# Reshaping a nanobody interface on YlmA

The surface this nanobody covers is a patchwork of helices and loops, with acidic and basic side chains set among nonpolar ones. It belongs to YlmA, a putative ABC transporter ATP-binding protein from Actinomycetes. Every structure and every change in binding described here comes from computation, not experiment.

The target sequence, which may represent a single domain, is: MNTVIELDDVALTRGETQILNNITWNTHRGEQWAVLGANGAGKTSLVRVASGKVQPTSGSVRFDGSSVTDLQPQELASRCSLVSLSTTQRLRPSMRVIDVVRSAAWGVSAPFAETYEDIDTQRARDLLGLFSVDHLEERPFHTLSEGERQRIVLARGLMSDPEVLILDEPTAGLDLGARELLIAAMEEIIAGKNAPQVILVTHHLEEIPQGVTHAAVMKDGEIFAAGTVNEVLNGRVLSDAFELALSVENENGRWFARGLPR

The starting nanobody is: EVQLVESGGGLVQPGGSLRLSCAASGFDFSLSQMSWVRQAPGKGLEWVSYITRSELVINYADSVKGRFTISRDNSKNTLYLQMNSLRAEDTASYYCARLPNGPVGEVVWGQGTLVTVSS

Predicted structure:
């Protein structure tokens, strides 16, 4: 079976509010996904349910063919990494950068404990190097630019060597330069040998890195459209989803959208 | 059951080369982080190299960097260590190891293969 994430008729209700409305959504090996939609469309709830962080009110969720309820929570967390604003908010501001990344490592019991602590430290340095932030390893986290912090948090998200990497609005609040550096980092991950399946939650087509193959658009707690990027990221689908006349362009694998005059 | 079986060790002269193999069975090798660890006679364990599932991170101990190359073939469930420009101080038992998943876990390792670098 080639599925990675499998949601079947998933609903999520909080009080009287239906946040997710009977979602059926599947991802397959080799796919790289963007999830789009307006604020409040359910994007964050979708990925929290898909990663096993939140139990749905009804329906089923599978990861790599197994129900998420049959997996140990710690196993699922190591295989399906979720990077979100809450990740950054939970970090102590005075932590050294190396400790921010290393703290995501799993411990090893004796007799190898000391040897694997060295491996974890070196893995953390290598991940920082992958995103060109290794020179910052001794700096306190709070002293860094927002773009530097986001690249470090991305490195932290990879410390468990996940099969799936979910990025919930990772470029939010970044200026153009910092945003483009983070997009380049995501492209490096996607292009890697045995790359994780990346699921990028974003509001903006311009943030979608090269190598993303599939997209879903959420509206009012439902999947409005899902499929390949060409099937979904076009003027017709996005105009209907956002209820606004939009043009959509692709230039060298990068997507752009803008409003059209009435 | 989980098994790791190393092979390819032996006696070699300084400057020579050896290729170690580690055949894995009883677990999903393609989802595992793998490592080579060595133990010289009368010494403690020393990590040599590691390779992640994604291969985004591959690295080596300073003492072997530039001379050793780790690789994996997930279709054959096999981990490799190519050792070039061998030195006397590389003499050790070499162990293939699987890193555990989870916050506390056991390293799985094999019986080791002896590499002796001597004239």
């Amino acid at each position: 079976m080639n599925t990675v994430i499998e949601l079947d008729d998933v609903a999520l209700t909080r009080g009287e509010t239906q946040i997710l409305n009977n979602i059926t959504w599947n991802t397959h090996r080799g796919e790289q996904w963007a999830v789009l939609g307006a604020n409040g469309a359910g994007k964050t709830s979708l990925v929290r349910v898909a990663s096993g962080k939140v139990q749905p009110t009804s329906g089923s969720v599978r990861f790599d063919g197994s129900s998420v309820t049959d997996l140990q929570p710690q196993e699922l967390a190591s295989r399906c990494s979720l990077v979100s604003l809450s990740t950054t908010q939970r970090l102590r501001p005075s932590m050294r950068v190396i400790d921010v990344v290393r703290s995501a490592a799993w411990g090893v019991s004796a007799p190898f404990a000391e040897t694997y602590e060295d491996i974890d430290t070196q893995r953390a340095r290598d991940l920082l190097g992958l995103f060109s932030v290794d020179h910052l390893e001794e700096r306190p986290f709070h002293t860094l630019s927002e773009g530097e912090r986001q690249r470090i948090v991305l490195a932290r998200g990879l410390m468990s060597d996940p099969e799936v990497l979910i990025l919930d609005e990772p470029t939010a609040g970044l200026d153009l330069g910092a945003r483009e550096l983070l997009i380049a980092a995501m492209e490096e991950i996607i292009a890697g040998k045995n790359a994780p399946q990346v699921i990028l939650v974003t509001h903006h087509l311009e943030e979608i890195p090269q190598g993303v193959t599939h997209a879903a658009v959420m509206k009012d707690g439902e999947i409005f459209a899902a499929g390949t990027v060409n099937e979904v990221l076009n003027g017709r689908v996005l105009s209907d989803a956002f209820e606004l006349a939009l043009s959509v362009e692709n230039e060298n694998g990068r997507w752009f959208a803008r409003g059209l005059p009435r | 059951e989980v098994q790791l079986v190393e092979s390819g060790g032996g006696l070699v002269q300084p400057g020579g080369s050896l290729r170690l193999s580690c055949a894995a069975s009883g677990f999903d090798f393609s989802l595992s982080q793998m490592s080579w660890v060595r133990q010289a006679p009368g010494k403690g364990l020393e990590w040599v190299s590691y390779i992640t599932r994604s291969e985004l991170v591959i690295n080596y101990a300073d003492s072997v960097k530039g001379r050793f190359t780790i690789s994996r073939d997930n279709s054959k469930n096999t981990l490799y260590l190519q050792m070039n420009s061998l030195r006397a101080e590389d003499t050790a038992s070499y162990y293939c190891a699987r890193l555990p998943n989870g916050p506390v876990g056991e390293v799985v390792w094999g019986q080791g293969t002896l590499v002796t670098v001597s004239s």

Residues are numbered sequentially along each chain, without an antibody numbering scheme. All substitutions are in the nanobody, whose binding loops are CDR1, CDR2 and CDR3. Each design is built from and compared with the current lead, initially the starting nanobody.

## 1. S54F and V107P

Ser54 in CDR2 hydrogen bonds to target Asp161 through both side chain and backbone, while Val107 in CDR3 rests against target Phe112. With both replaced, predicted affinity is far lower, and the design is set aside.

No reliable binding arrangement emerges. Phenylalanine cannot supply serine's hydroxyl bond and proline restricts the backbone, so either could be responsible.

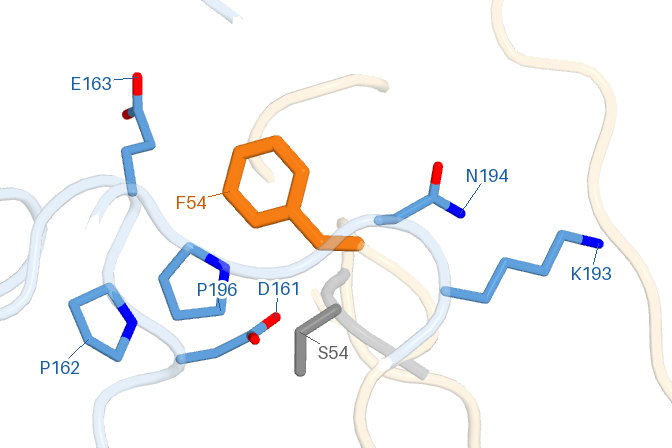
The S54F site near target Asp161, Lys193 and Asn194, with the old side chain in gray, the new one in orange and target residues in blue. Throughout, dashed lines are the polar contacts of just the one model drawn; the description keeps to bonds found in a majority of the models.

## 2. L56Y

Leu56 in CDR2 lies against the target's nonpolar Leu158 and Ile189. On substitution with tyrosine, the modelled interface deteriorates, so the starting design remains the lead.

Tyr56 keeps those partners, reaches Leu130, Gly192 and Pro196, and hydrogen bonds to the Ile189 backbone. Nanobody Glu55 also gains a salt bridge to target Lys193. These additions do not explain the loss, although the site may suit a compact aliphatic group better than a ring with a polar tip.

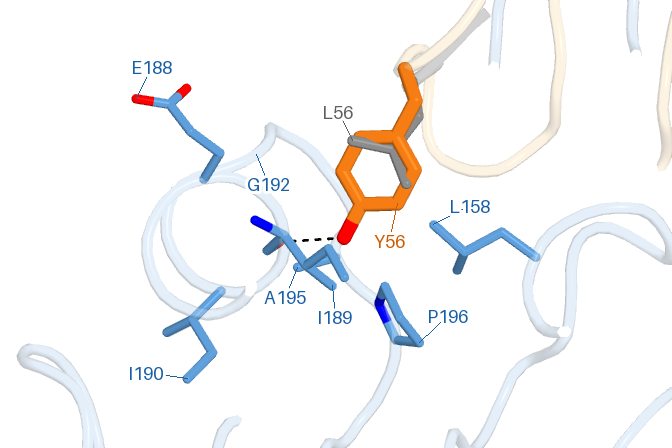
L56Y beside target Leu158, Ile189, Gly192 and Pro196.

## 3. S35Q and S54E

Ser35 in CDR1 only grazes target Ile119, and Ser54 hydrogen bonds to target Asp161. Predicted affinity falls sharply when both are changed, and neither substitution is kept.

The model cannot place this design with confidence. Glutamate would bring negative charge close to Asp161, and, like phenylalanine in design 1, it is much larger than serine. Position 54 may need a small residue, but an accompanying substitution clouds each test.

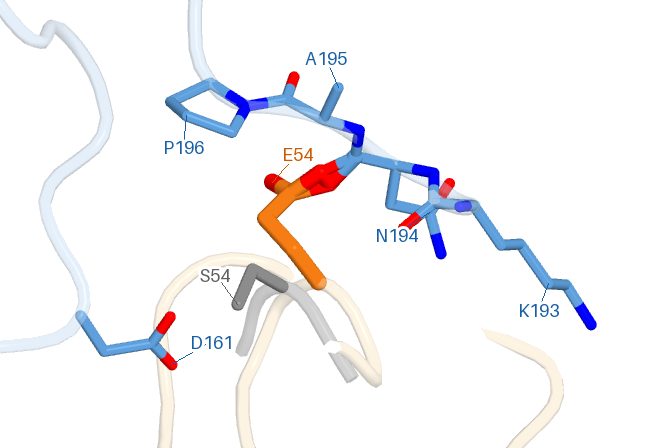
S54E near target Asp161, Lys193 and Asn194.

## 4. V57R

Val57 in CDR2 sits against Arg123, Asp126 and Leu127 on a target helix. Arginine here gives a much lower predicted affinity, leaving the lead unchanged.

The binding geometry becomes uncertain. Although arginine could in principle pair with Asp126, it would also have to fit a long, charged chain beside Arg123 and the nonpolar Leu127, which plausibly costs more.

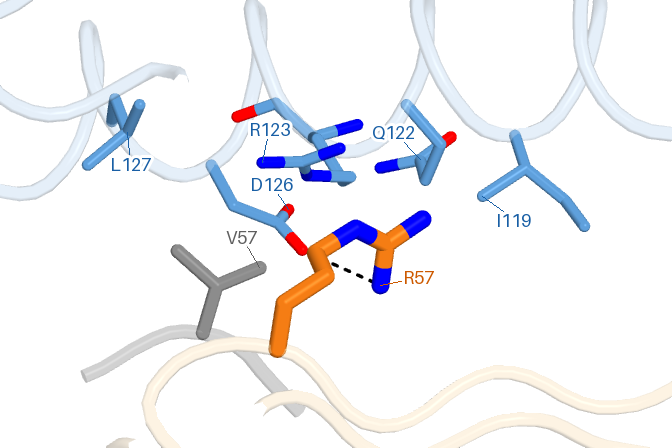
V57R alongside target Arg123, Asp126 and Leu127.

## 5. T52Y

Thr52 in CDR2 touches target Asp161. With tyrosine in its place, predicted affinity is essentially unchanged, and threonine stays.

Tyr52 contacts Arg123 as well as Asp161 and hydrogen bonds to the backbone of target Leu158 and Met159. Next door, nanobody Arg53 loses its bond to the Asp161 backbone. The gains and the loss may roughly cancel.

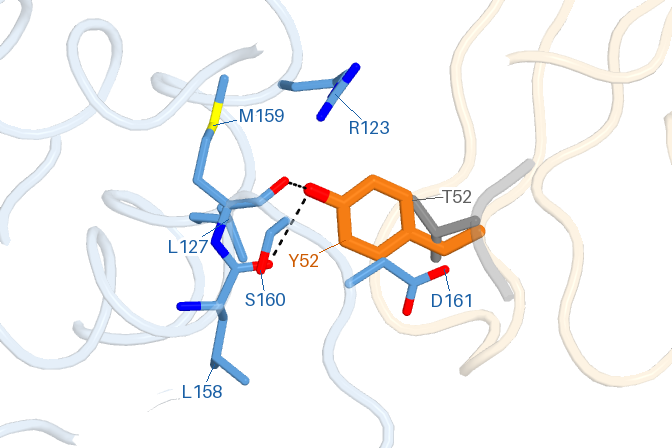
T52Y among target Arg123, Leu158, Met159 and Asp161.

## 6. L56G and P103V

Leu56 covers target Leu158 and Ile189, while Pro103 in CDR3 meets target Gln74 and Trp106. Predicted affinity is lower for the double substitution, which is not carried forward.

No dependable pose is available to inspect. Glycine removes a nonpolar side chain, and both changes give their loops more freedom, but their effects cannot be separated.

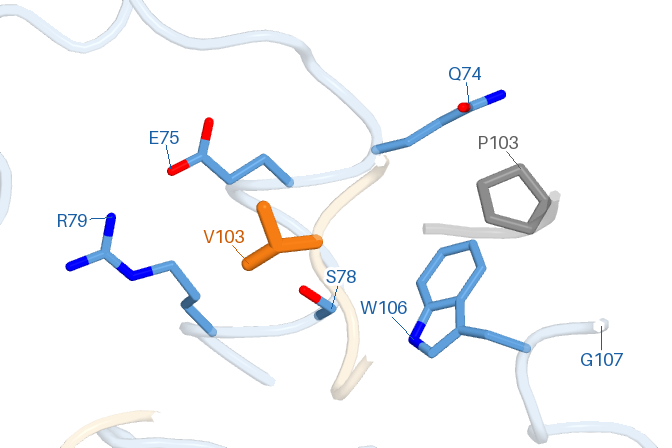
P103V near target Gln74 and Trp106, with the variant laid onto the earlier design's pose.

## 7. R53N

Arg53 in CDR2 hydrogen bonds to the backbone of target Asp161, Pro162 and Asn194 and lies against Glu163. Its own backbone also bonds to Asp161. With asparagine, the modelled interface deteriorates severely, so arginine is retained.

The model finds no convincing placement for this design. Asparagine can donate hydrogen bonds, but it probably lacks the reach to link these target loops, and it brings no positive charge to their acidic surroundings.

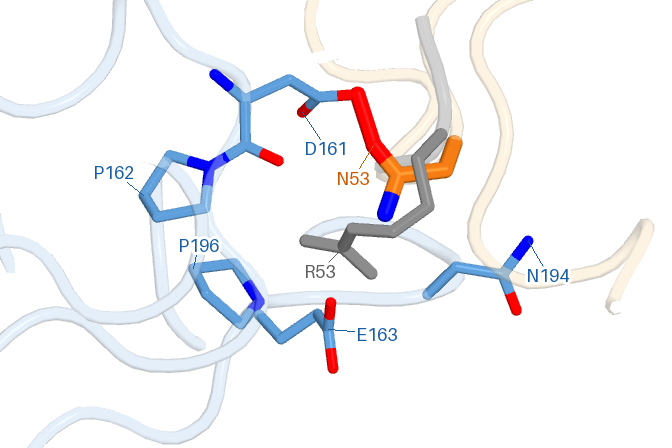
R53N near target Asp161, Pro162, Glu163 and Asn194.

## 8. Q33M

Gln33 in CDR1 hydrogen bonds to target Arg123 and touches Asp161. Methionine makes predicted affinity rise substantially, and this design becomes the current lead.

Met33 lies against the same residues without the hydrogen bond. A flexible nonpolar chain may fit along the hydrocarbon part of Arg123 while avoiding the cost of stripping water from an amide. An interfacial hydrogen bond is not always worth preserving.

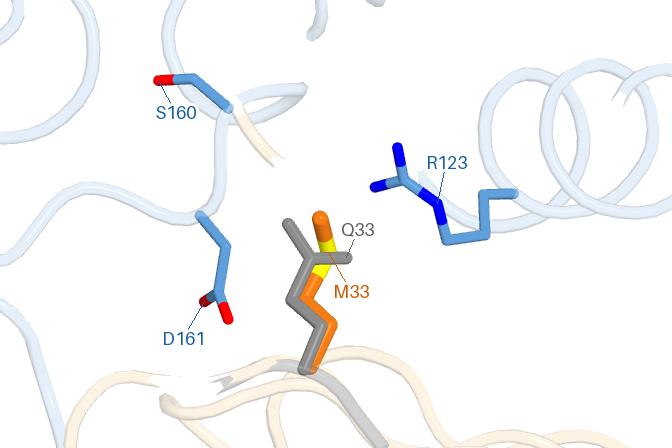
Q33M beside target Arg123, Ser160 and Asp161.

## 9. R53Y

In the current lead, Arg53 still bonds to the backbone of target Pro162 and Asn194 and touches Glu163. Predicted affinity is far lower with tyrosine, and the substitution is dropped.

Tyr53 keeps the backbone bond to Asp161 and rests against Asp161, Pro162 and Glu163, but the bonds to Pro162 and Asn194 disappear. Nanobody Met33 also loses touch with Asp161. Taken with design 7, this suggests that neither polarity nor bulk can stand in for arginine's long, charged hydrogen-bond donor.

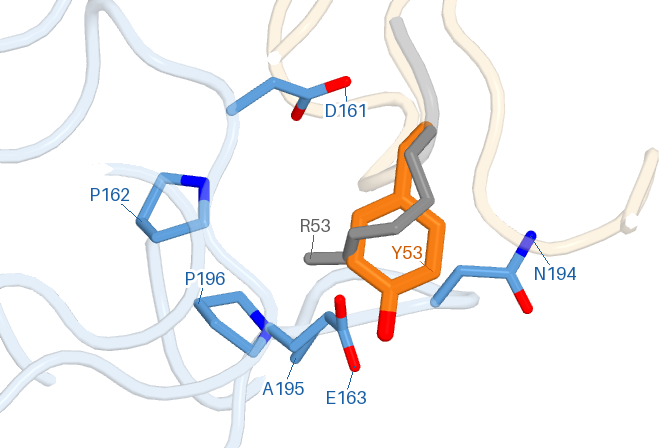
R53Y next to target Asp161, Pro162, Glu163 and Asn194.

## 10. R98H and N101K

Both positions lie in CDR3. Arg98 has no consistent contact with the target, and Asn101 uses its backbone to hydrogen bond to target Ser78. The modelled interface improves, and the pair joins Q33M in a new lead.

His98 only brushes target Tyr116. Lys101 lies along Ser78 and Trp106 and bonds to the backbone of Ser160 and Asp161, where carbonyl oxygens would suit its ammonium group. Elsewhere, nanobody Ser35 gains a hydrogen bond to Tyr116, and framework Val37 and Leu45 meet target Phe112 and Pro111, respectively. Nanobody Met33, Leu99 and Pro100 each give up some contact. This comparison cannot divide the credit between the substitutions.

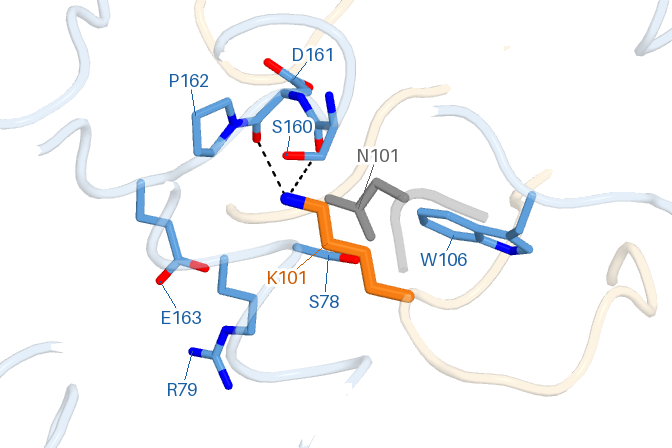
N101K near target Ser78, Trp106, Ser160 and Asp161, with the old binder laid onto the new pose.

## 11. S35Y and R53Y

Ser35 now hydrogen bonds to target Tyr116, and Arg53 links target Pro162 and Asn194. When both become tyrosine, predicted affinity falls steeply, and design 10 remains the lead.

Tyr35 contacts Tyr116 and Ile119 but makes no hydrogen bond. Tyr53 bonds to the backbone of Pro162 and Glu163, yet again misses Asn194. Nanobody Ser54 loses its backbone bond to Asp161, and Leu45 leaves target Pro111. R53Y was costly alone and could account for this result, so the effect of S35Y is unresolved.

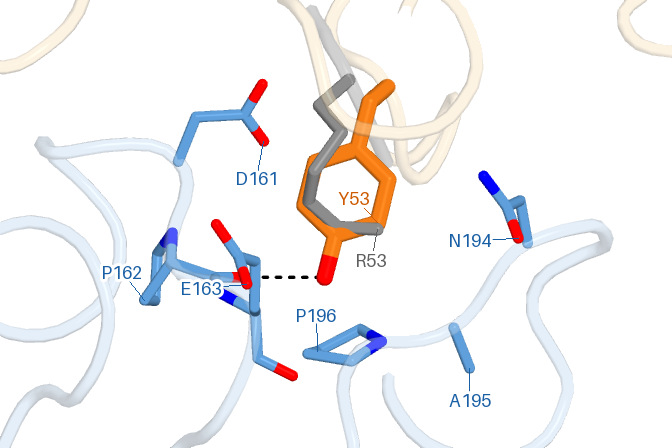
R53Y with target Pro162, Glu163 and Asn194.

## 12. K101Y

Lys101 runs past target Ser78 and Trp106 to bond with the backbone of Ser160 and Asp161. Tyrosine brings a large fall in predicted affinity and is not adopted.

The ring touches Glu75, Ser78, Arg79 and Trp106, but the backbone bonds are gone. Nanobody Leu99 also loses target Tyr116, though Arg53 regains a bond to the Asp161 backbone. Surface contact seems a poor substitute for a positive group reaching this loop.

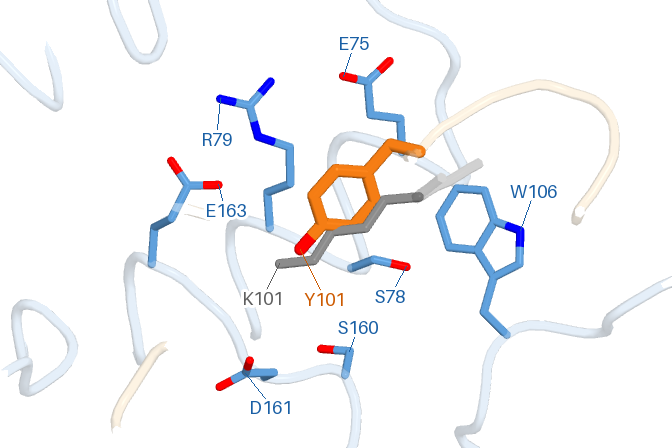
K101Y among target Glu75, Ser78, Arg79, Trp106 and Asp161.

## 13. N59D

Asn59 in CDR2 touches and hydrogen bonds to target Asp126. Predicted affinity is higher with aspartate, making this design the current lead.

Asp59 bonds instead to target Gln122 while staying close to Asp126. Nanobody Val37 gains contact with target Thr115, and Tyr50 loses its contact with Gln122 and its bond to the Arg123 backbone. Neighbouring negative charges would normally be unfavourable, so the contacts explain the gain only partly. The new bond and a small adjustment in seating may outweigh the repulsion.

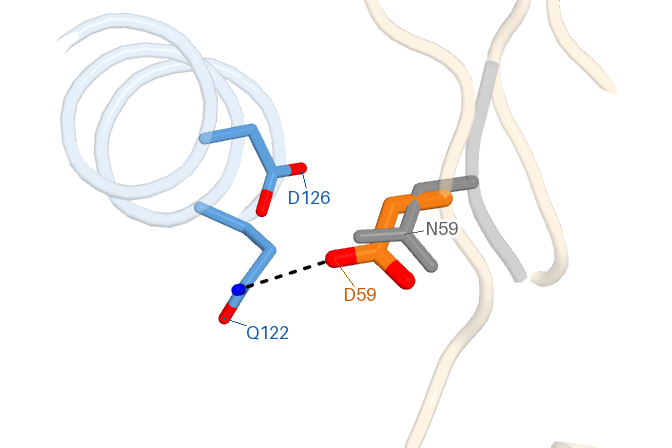
N59D beside target Gln122 and Asp126.

## 14. D59N and K101N

Asp59 bonds to target Gln122, and Lys101 to the backbone of target Ser160 and Asp161. Returning both to asparagine makes the modelled interface deteriorate greatly, so design 13 stays in place.

Asn59 bonds to Asp126 again, and nanobody Tyr50 recovers its earlier contacts. Asn101 makes only glancing contact with target Ser78 and Arg79, and nanobody Leu99 loses Trp106. Both reversions probably contribute. Because His98 is still present, it is evidently not enough by itself to sustain the predicted gains.

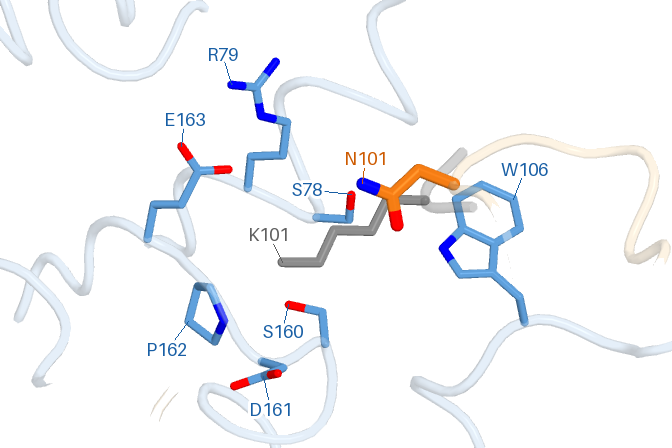
K101N near target Ser78, Arg79, Ser160 and Asp161.

## 15. L31R and L99F

Leu31 in CDR1 touches target Glu163, while Leu99 in CDR3 nestles against target Trp106, Val108 and Tyr116. Predicted affinity falls with these substitutions, and both leucines are kept.

Arg31 forms a salt bridge with target Asp64 but also approaches the positively charged Arg79. Phe99 meets Tyr116 and Ile119, giving up Trp106 and Val108. Framework Val37 and Leu45 lose contacts with target Pro111, Phe112 and Thr115. Charge repulsion, disturbed nonpolar packing or both could be the cause.

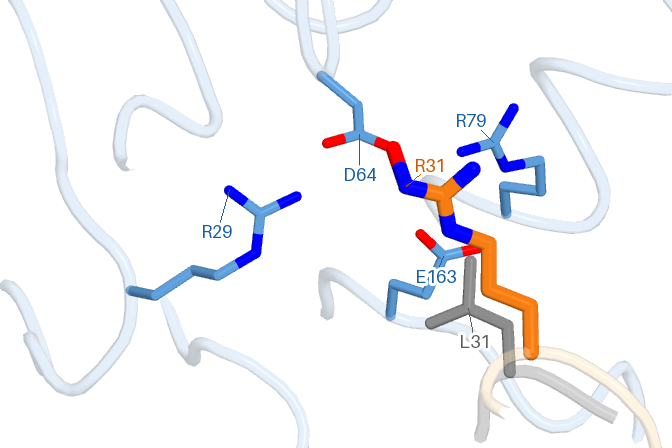
L31R near target Asp64, Arg79 and Glu163.

## 16. D59T

Asp59 hydrogen bonds to target Gln122 and sits close to Asp126. With threonine, predicted affinity is much lower, and aspartate is retained.

Thr59 touches both residues but bonds to Asp126, as asparagine did. Nanobody Tyr50 and Ser54 regain hydrogen bonds, while Val37 loses target Thr115 and Lys101 loses Ser78. Relieving the repulsion brings no net benefit, perhaps because the bond to Gln122 helps seat the nanobody. The size of the loss is not clear from the contacts.

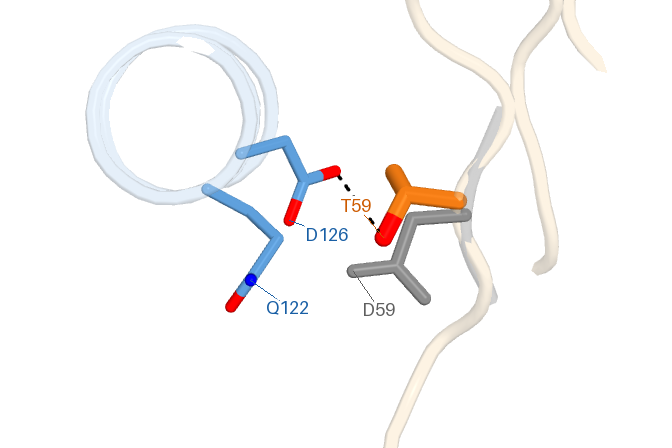
D59T beside target Gln122 and Asp126.

## The resulting nanobody

Design 13 is the best overall, carrying Q33M, N59D, R98H and N101K. Its interface is modelled with confidence, and its predicted affinity is far higher than that of the starting nanobody.

Its sequence is: EVQLVESGGGLVQPGGSLRLSCAASGFDFSLSMMSWVRQAPGKGLEWVSYITRSELVIDYADSVKGRFTISRDNSKNTLYLQMNSLRAEDTASYYCAHLPKGPVGEVVWGQGTLVTVSS

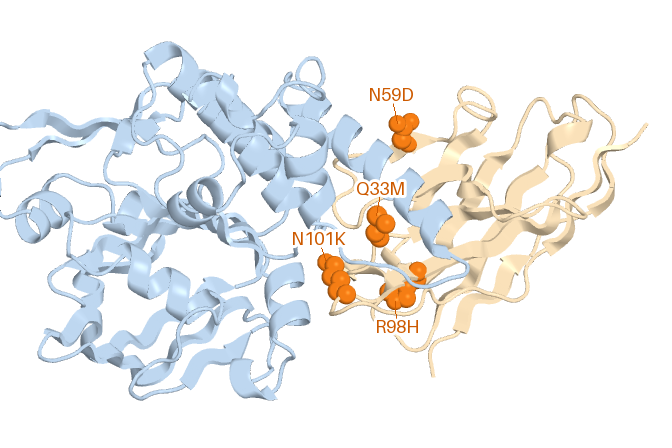
The whole final complex, with the target in pale blue, the nanobody in pale orange and side chains that differ from the start as orange spheres.

## What this target wants from a binder

The predictions favour long, positively charged hydrogen-bond donors directed at the backbone around target Asp161. Nanobody Arg53 links Pro162 and Asn194, and Lys101 reaches Ser160 and Asp161. A small Ser54 also appears suitable beside this loop, although it is never changed alone.

Along the target helix bearing Gln122, Arg123 and Asp126, the predictions favour flexible, nonpolar methionine at nanobody position 33, compact valine at 57 and aspartate at 59, bonding to Gln122. Leucine at 56 suits target Leu158 and Ile189. Nanobody Val37, Leu45, Leu99, Val107 and Trp109 cover the largely nonpolar region around target Trp106, Phe112 and Tyr116, though their individual contributions are not isolated.

The changes to avoid, by these predictions, are asparagine or tyrosine at 53, tyrosine at 56 or 101, arginine at 57 and threonine at 59. Extra contacts alone are a poor guide on this surface, where the modelled interface appears to depend more on each side chain's reach, size and hydrogen-bond partner.